# A minibinder against a YdhG-like protein from Blastococcus

The starting design is an 82-residue helical minibinder that sits on its target, a YdhG-like domain-containing protein from Blastococcus, mainly through helix 4, the end of helix 3 and the loop between them. All structures and binding effects here are computed predictions, not experimental findings.

Target sequence: MSGPEPFPDEAVRGYVDALTPDGRALFDRFSALVLAEHPEATMTWAYAMPTFVVGERRLHVGVWKHGLSLYGWDADRSGGFCDRYPTLCGDRGTLKLPHREMARIPDEHLRDLVRATFAA

Starting binder: GMTAEEKVREIIARIYENGGADKAEEFFQKNPKMSPRKKAFAKLVLENLVKEKDEIAALRFIDFLLDLDDEDLIDELRELLQ

Computed backbone of the complex, before any changes:
Amino acid sequence: MSGPEPFPDEAVRGYVDALTPDGRALFDRFSALVLAEHPEATMTWAYAMPTFVVGERRLHVGVWKHGLSLYGWDADRSGGFCDRYPTLCGDRGTLKLPHREMARIPDEHLRDLVRATFAA
Amino acid sequence: GMTAEEKVREIIARIYENGGADKAEEFFQKNPKMSPRKKAFAKLVLENLVKEKDEIAALRFIDFLLDLDDEDLIDELRELLQ
């Protein structure tokens, strides 16, 4: 039995392969947490970035010099994330997760965010 | 005082106007301070902005420009698109 393909979309694979080692580590960590919560999640290319798909929900994940940026999230449905990290949730359109902040955030809190983001 | 984000939103509005997207593309491609990789990415993000015209596309473009960390470049582009 073979497992799921890590990056089935060619554009996603090209994007991820071009990441710096630090950027790739952040992306891989976050991706693993998404798949842990939603093994059925697929990945596509939209808005020039990798996009996780669960049912009708989409979460777009960009990797910048300073960290991760998430698009398609909702501060009002963040699974407690914005209560714990209010300064990261000031911009309702983009959730910016700088490298330094990601190092301090436990996987559990990121999984809560993912779970809330994809809840029906 | 306008914030950098507010300046970029003005740029976006002008990009949607007569010839604005073409001017912005030319500006990026002719900018000697931008590496070929950054020029290629600028093209992708700008094309996405013009195609989608929604808030996610706008946020992506804003983040691209802000990540360049070059307020003078933003001001020059704003002036070009007036």

Binder residues N48, E52, D54, I56 and A57 gather around Y47, in a target loop. Along helix 4, the binder's L59 lies against target Y71, R60 reaches the loop backbone, and D63 pairs with target K96. Each round makes a substitution in the binder and compares it with the baseline, the best design so far.

## Helix 4 and the loop leading into it

The first round is L59N, in helix 4, and predicted binding goes up. The leucine rests on target Y71 and G93. Asparagine keeps the Y71 contact and hydrogen-bonds to T94, while binder D67 now engages target K65. A polar side chain may suit this spot beside a threonine, though the changes elsewhere could also contribute. L59N enters the baseline.

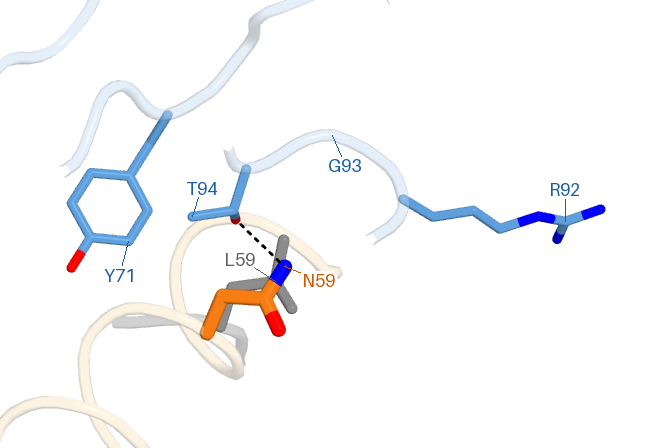
L59N near target Y71, G93 and T94, with the old side chain gray, the new one orange and target residues blue. Each close-up shows one of several predicted models, with close polar atoms joined by dashes; some don't hold up in repeat predictions, and the text doesn't count them.

With D67Y included, further along helix 4, the binder is predicted to fall far short of the baseline. Aspartate lies against target W64 and K65 and hydrogen-bonds with K65, backbone included. Tyrosine touches both residues but loses the hydrogen bonds, perhaps because the ring cannot settle as close.

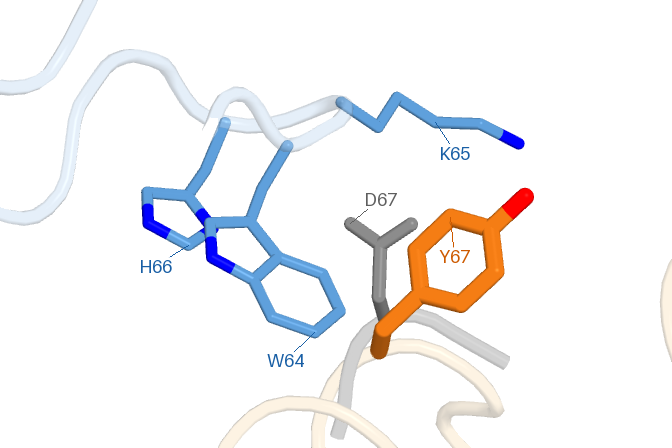
D67Y beside target W64, K65 and H66.

With D54E, in the loop before helix 4, modelled affinity drops sharply. Aspartate both rests against target Y47 and hydrogen-bonds to it, whereas glutamate finds no lasting contact. Binder A57 also leaves Y47. The charge is unchanged, so the extra methylene probably puts the carboxylate out of position.

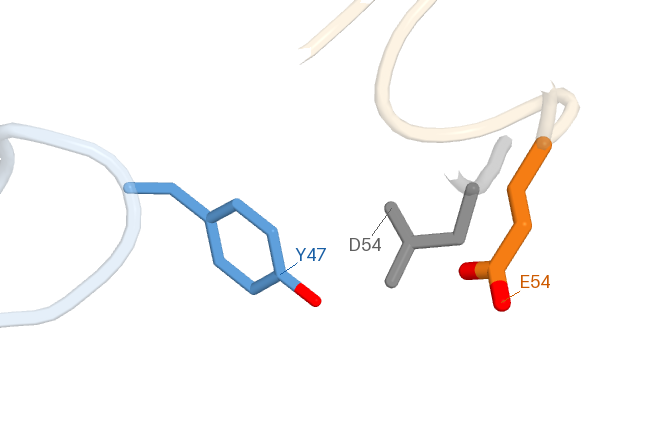
D54E beside target Y47.

Per the model, R60Y in helix 4 probably boosts affinity. Arginine hydrogen-bonds to the backbone of target Y47 and A48 and lies on M49 and W64. Tyrosine keeps the bond to A48 and nestles among A48, M49, W64 and Y71. A rigid ring with a polar tip seems well matched to this largely hydrophobic patch, and R60Y joins L59N in the baseline.

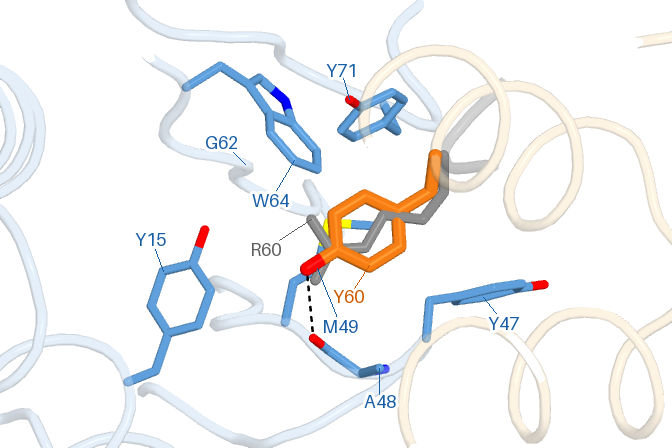
R60Y among target Y47, A48, M49, W64 and Y71.

## Along helix 3

Next is N48K, in helix 3, and predicted binding goes down steeply. Asparagine sits against target Y47 and A48 and hydrogen-bonds to the Y47 backbone. Lysine retains only the packing against Y47, the binder shifts, and its E52 and A57 come off that ring. The long, charged side chain is probably hard to accommodate here.

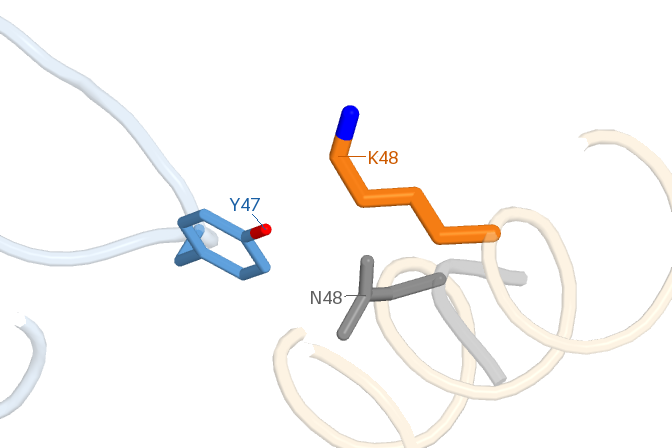
N48K beside target Y47, with the old binder overlaid on the new pose.

Carrying R37V, earlier in helix 3, the binder is expected to track the baseline closely. Arginine touches A18 in a target helix, and valine makes no persistent contact. That interaction appears to be worth little, and the baseline keeps R37.

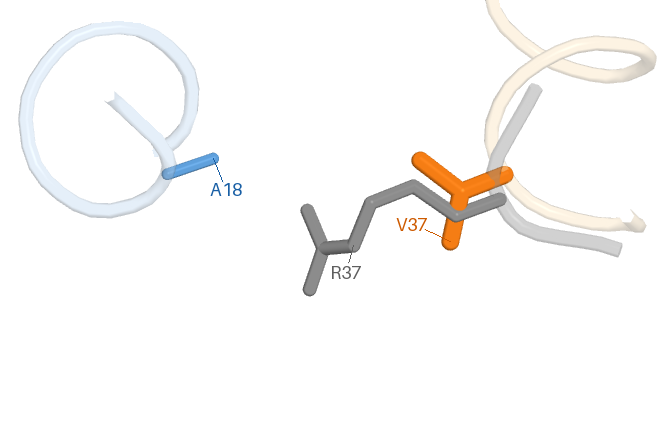
R37V near target A18.

With E52D, toward the end of helix 3, predicted affinity falls. Both acids lie against target Y47, so the contacts offer no clear explanation. Aspartate generally favors helices less than glutamate does, which may contribute.

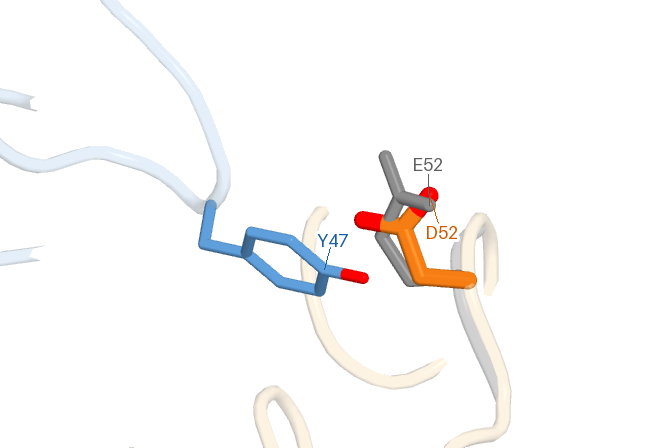
E52D beside target Y47.

## Around the target's Y47 loop

According to the model, I56E in helix 4 probably lowers affinity a great deal. Isoleucine fits against target Y47, H60 and G72, while glutamate only grazes Y47 and the binder adopts a different pose. A carboxylate is costly to strip of water, and likely makes a poor replacement for this hydrophobic contact.

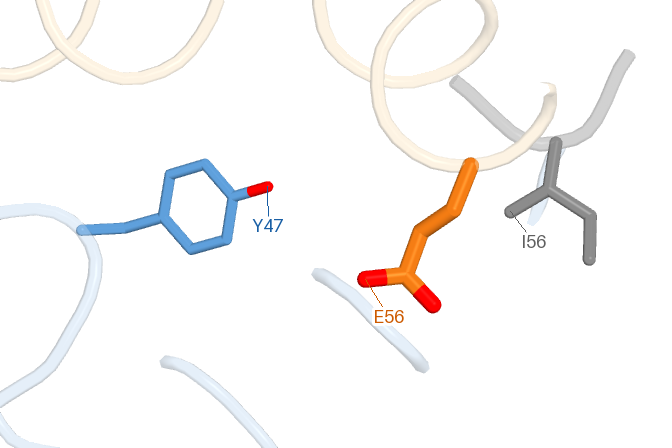
I56E near target Y47, with the old binder superposed on the new pose.

One position along, A57F sends predicted binding far down. Phenylalanine contacts target Y47 just as alanine does, but binder N48 and E52 lose their hold on it. The added ring seems to crowd out the neighbors that share this tyrosine.

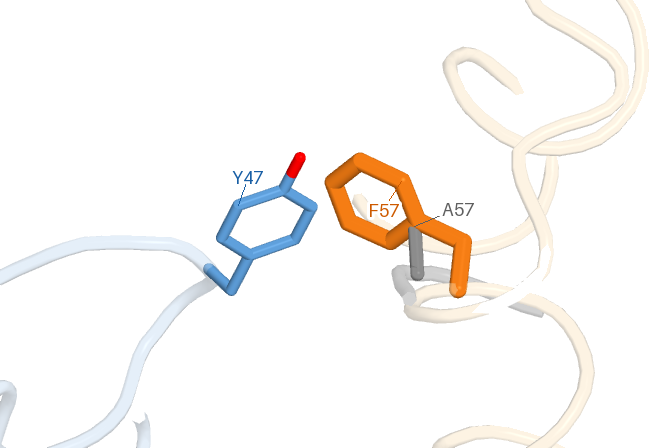
A57F beside target Y47.

As long as L44M is present in helix 3, the binder is predicted to underperform the baseline badly. Leucine only brushes target A48, and methionine packs against it properly. The contacts do not account for the loss, but they show that a fuller contact need not improve a design.

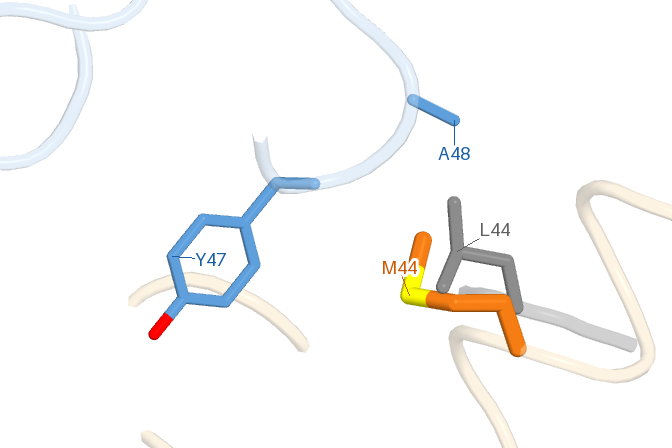
L44M near target Y47 and A48, with the old binder overlaid on the new pose.

With D54I, back in the binder's loop, computed affinity falls a long way. Isoleucine cannot make the aspartate's hydrogen bond to target Y47 and keeps no stable contact, and binder A57 again leaves the ring. New contacts from binder D63 to target H66 do not make up for it. Taken with D54E, this suggests the site needs both the polarity and the short reach of aspartate.

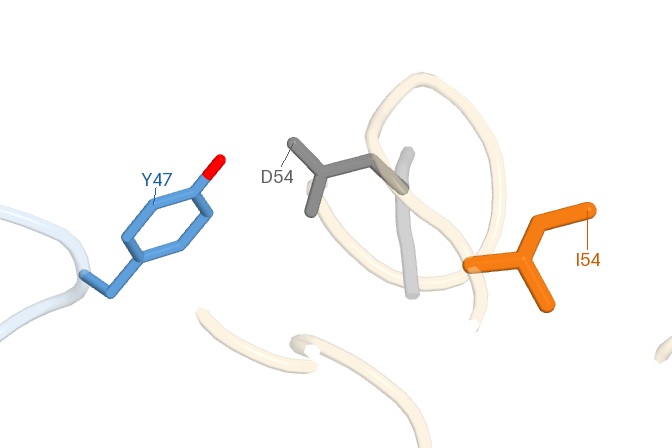
D54I beside target Y47.

## Helix 4 against the target's W64

Per the model, D67V probably leaves affinity about the same. Valine preserves the aspartate's packing on target W64 and K65, and the hydrogen bond from the binder's own backbone to K65, but gives up the bond to the K65 backbone. The charge therefore looks dispensable, and the trouble with tyrosine was more likely its bulk or the loss of the bond that valine keeps. D67 stays.

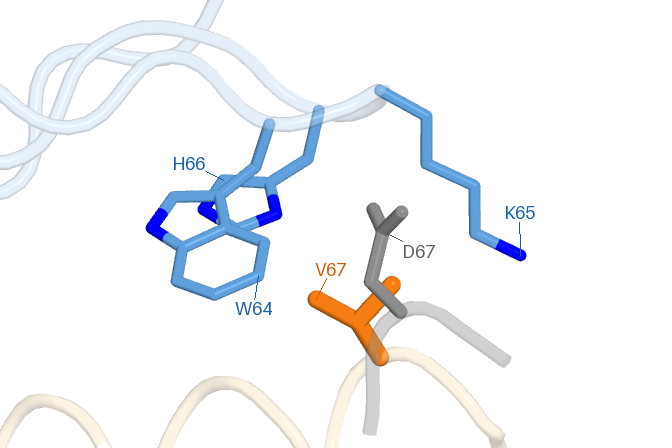
D67V beside target W64, K65 and H66.

For D63W, a turn earlier in helix 4, predicted binding goes down drastically. Aspartate lies against target W64 and Y71, hydrogen-bonds to S69 and Y71, and forms a salt bridge with K96. With tryptophan the model cannot place the binder reliably, so there are no new contacts to interpret. A large neutral ring presumably cannot serve this polar network.

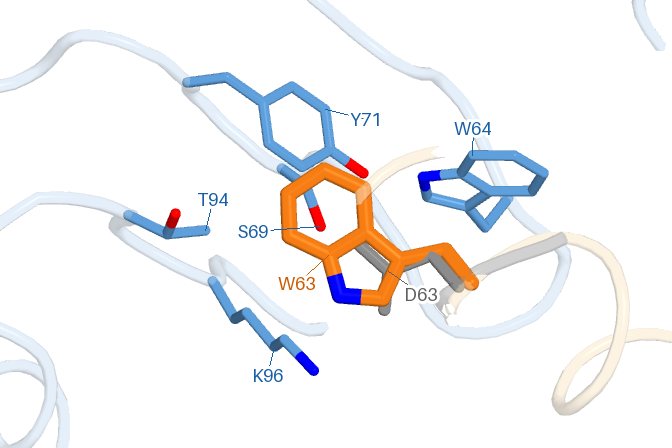
D63W with target W64, S69, Y71 and K96, the variant superposed on the earlier design's pose.

With Y60W in place, the binder is expected to lag far behind the baseline. Tryptophan still reaches target A48, M49 and W64 and adds Y47, but loses the tyrosine's backbone hydrogen bond to A48 and its contact with Y71. The binder shifts, and its D54 and A57 stop packing on Y47. Arginine and tyrosine both bond to this loop's backbone, so aromatic surface alone is apparently not enough.

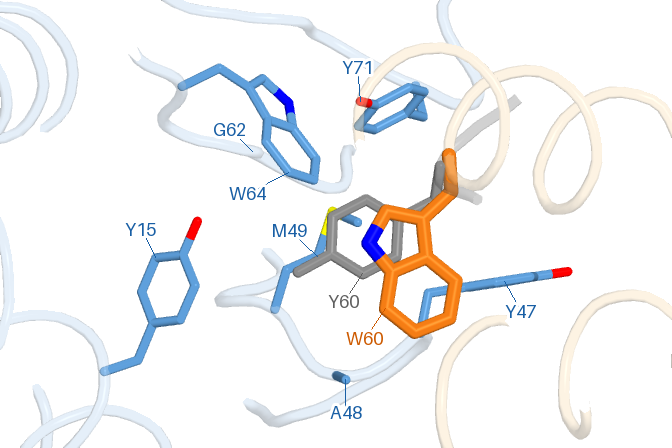
Y60W among target Y47, A48, M49, W64 and Y71.

## Where helices 3 and 4 meet Y47 and A48

With A57Y, in helix 4, modelled affinity falls. Like alanine, tyrosine touches target Y47, but binder N48 and E52 lose contact with it, as they do with phenylalanine. The penalty is milder this time, for no reason evident in the contacts. Both results suggest there is little room beyond a methyl group.

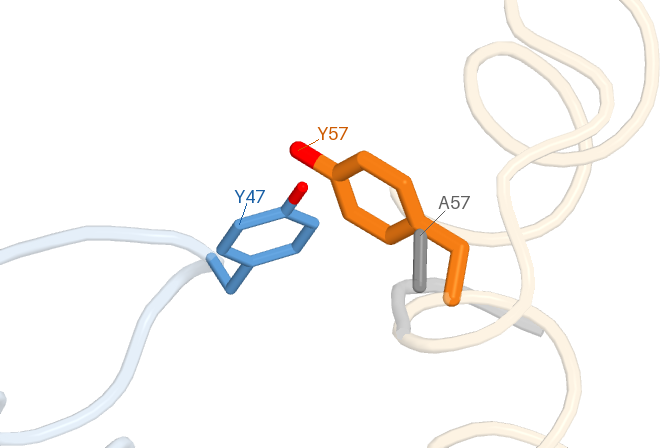
A57Y beside target Y47.

The model indicates that L44Y, in helix 3, probably lowers affinity severely. Where leucine skims target A48, tyrosine presses on both Y47 and A48, and binder N48 and E52 come away from Y47. Binder E55 also ends up near target D91, a like charge. The ring may win its contacts at the expense of better ones.

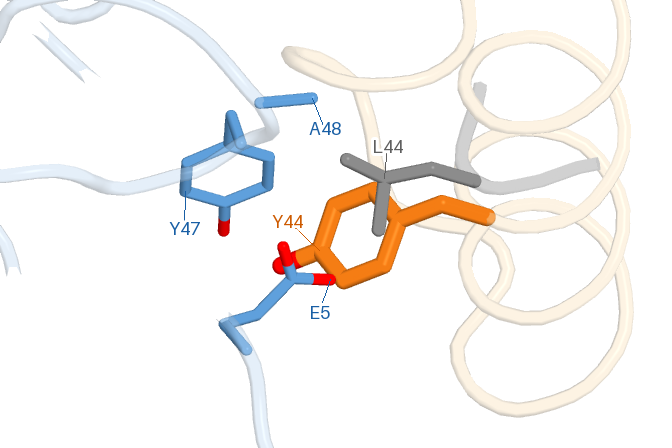
L44Y near target E5, Y47 and A48, with the old binder overlaid on the new pose.

With the smaller substitution L44V, predicted binding also goes down, though less steeply. Valine contacts target Y47 in place of leucine's light touch on A48, and the binder takes up another pose. Since longer, bulkier and smaller side chains all fare worse, leucine may matter by supporting the binder's own shape.

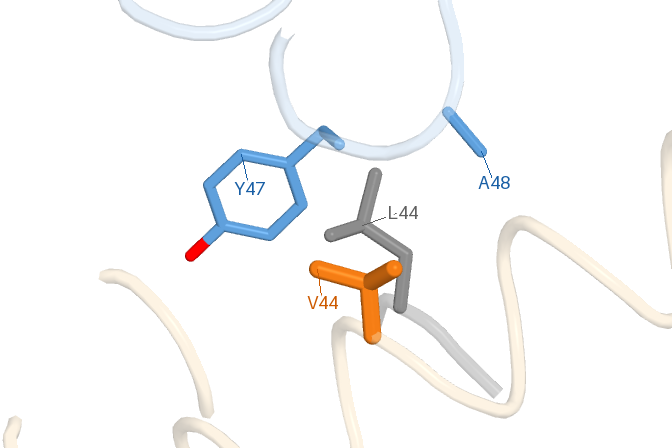
L44V near target Y47 and A48, with the old binder superposed on the new pose.

As long as N48S is included in helix 3, the binder is predicted to outbind the baseline. Serine stays against target Y47 but gives up the asparagine's backbone hydrogen bond and its contact with A48. Binder D63 also loses its bond to target S69. These losses do not explain a gain, although, set beside N48K, the result suggests that a small side chain eases the fit. N48S is carried forward.

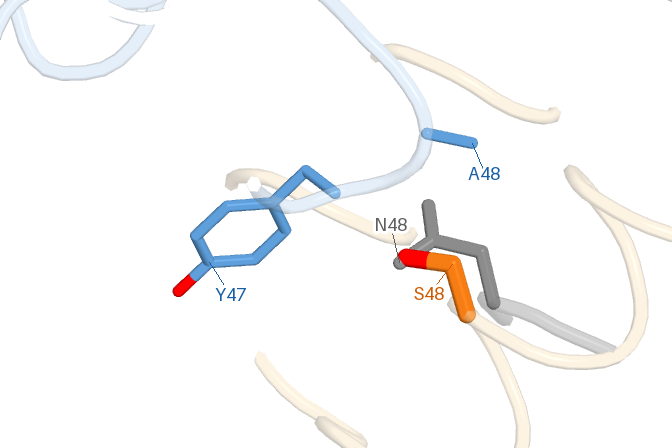
N48S beside target Y47 and A48.

## Helix 5

With L81V, near the binder's C-terminus, predicted affinity stays roughly where it was. Neither leucine nor valine has any sustained contact with the target, so little change is unsurprising. The baseline keeps L81.

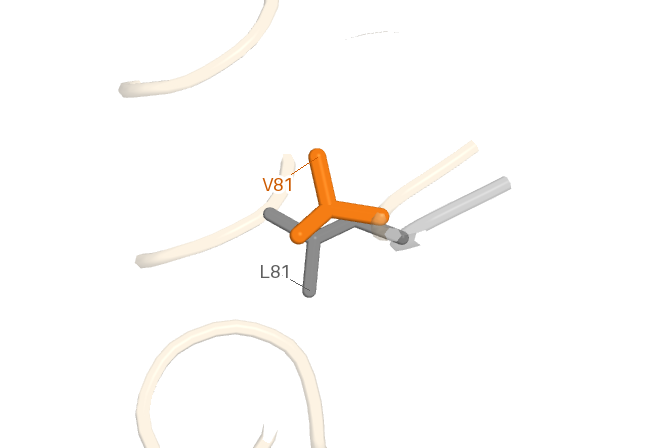
L81V, with no target residue close enough to be drawn.

## The interface as a whole

The best design is N48S/L59N/R60Y. It is predicted to bind far better than the starting design, and the model is confident of its interface.

Final binder: GMTAEEKVREIIARIYENGGADKAEEFFQKNPKMSPRKKAFAKLVLESLVKEKDEIAANYFIDFLLDLDDEDLIDELRELLQ

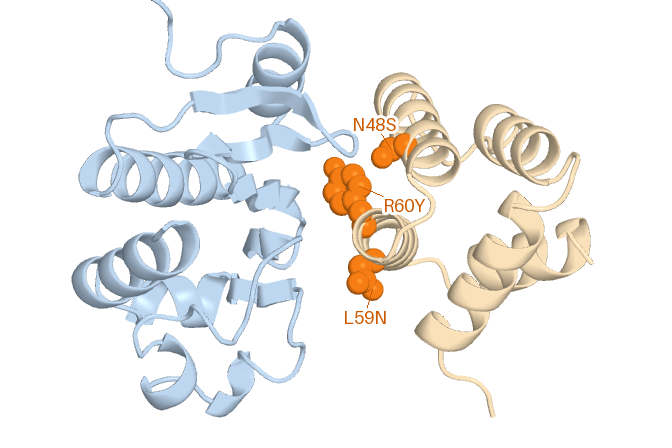
The whole final complex, with the target pale blue, the binder pale orange and the side chains that differ from the start as orange spheres.

The predictions favor a binder that surrounds target Y47 without crowding it. That means a small serine at binder position 48, glutamate at 52, a short hydrogen-bonding aspartate at 54, hydrophobic isoleucine at 56 and alanine at 57. Leucine is preferred at 44, despite its marginal contact.

Across the target's strands, they favor tyrosine at binder position 60, lying among M49, W64 and Y71 and bonding to the A48 backbone, and aspartate at 63, engaging Y71 and K96. Asparagine is preferred to leucine at 59, although its bond to T94 is not seen in the final model. Position 67 accepts a compact side chain, acidic or not. Binder F41 and F64 also rest on target W64 but were never varied, while the substitutions at 37 and 81 make little difference.

The changes to avoid, on these predictions, are extra bulk at binder positions 44, 48, 57, 63 and 67, tryptophan at 60, an acid at 56, and even a single methylene added at 54 or removed at 52.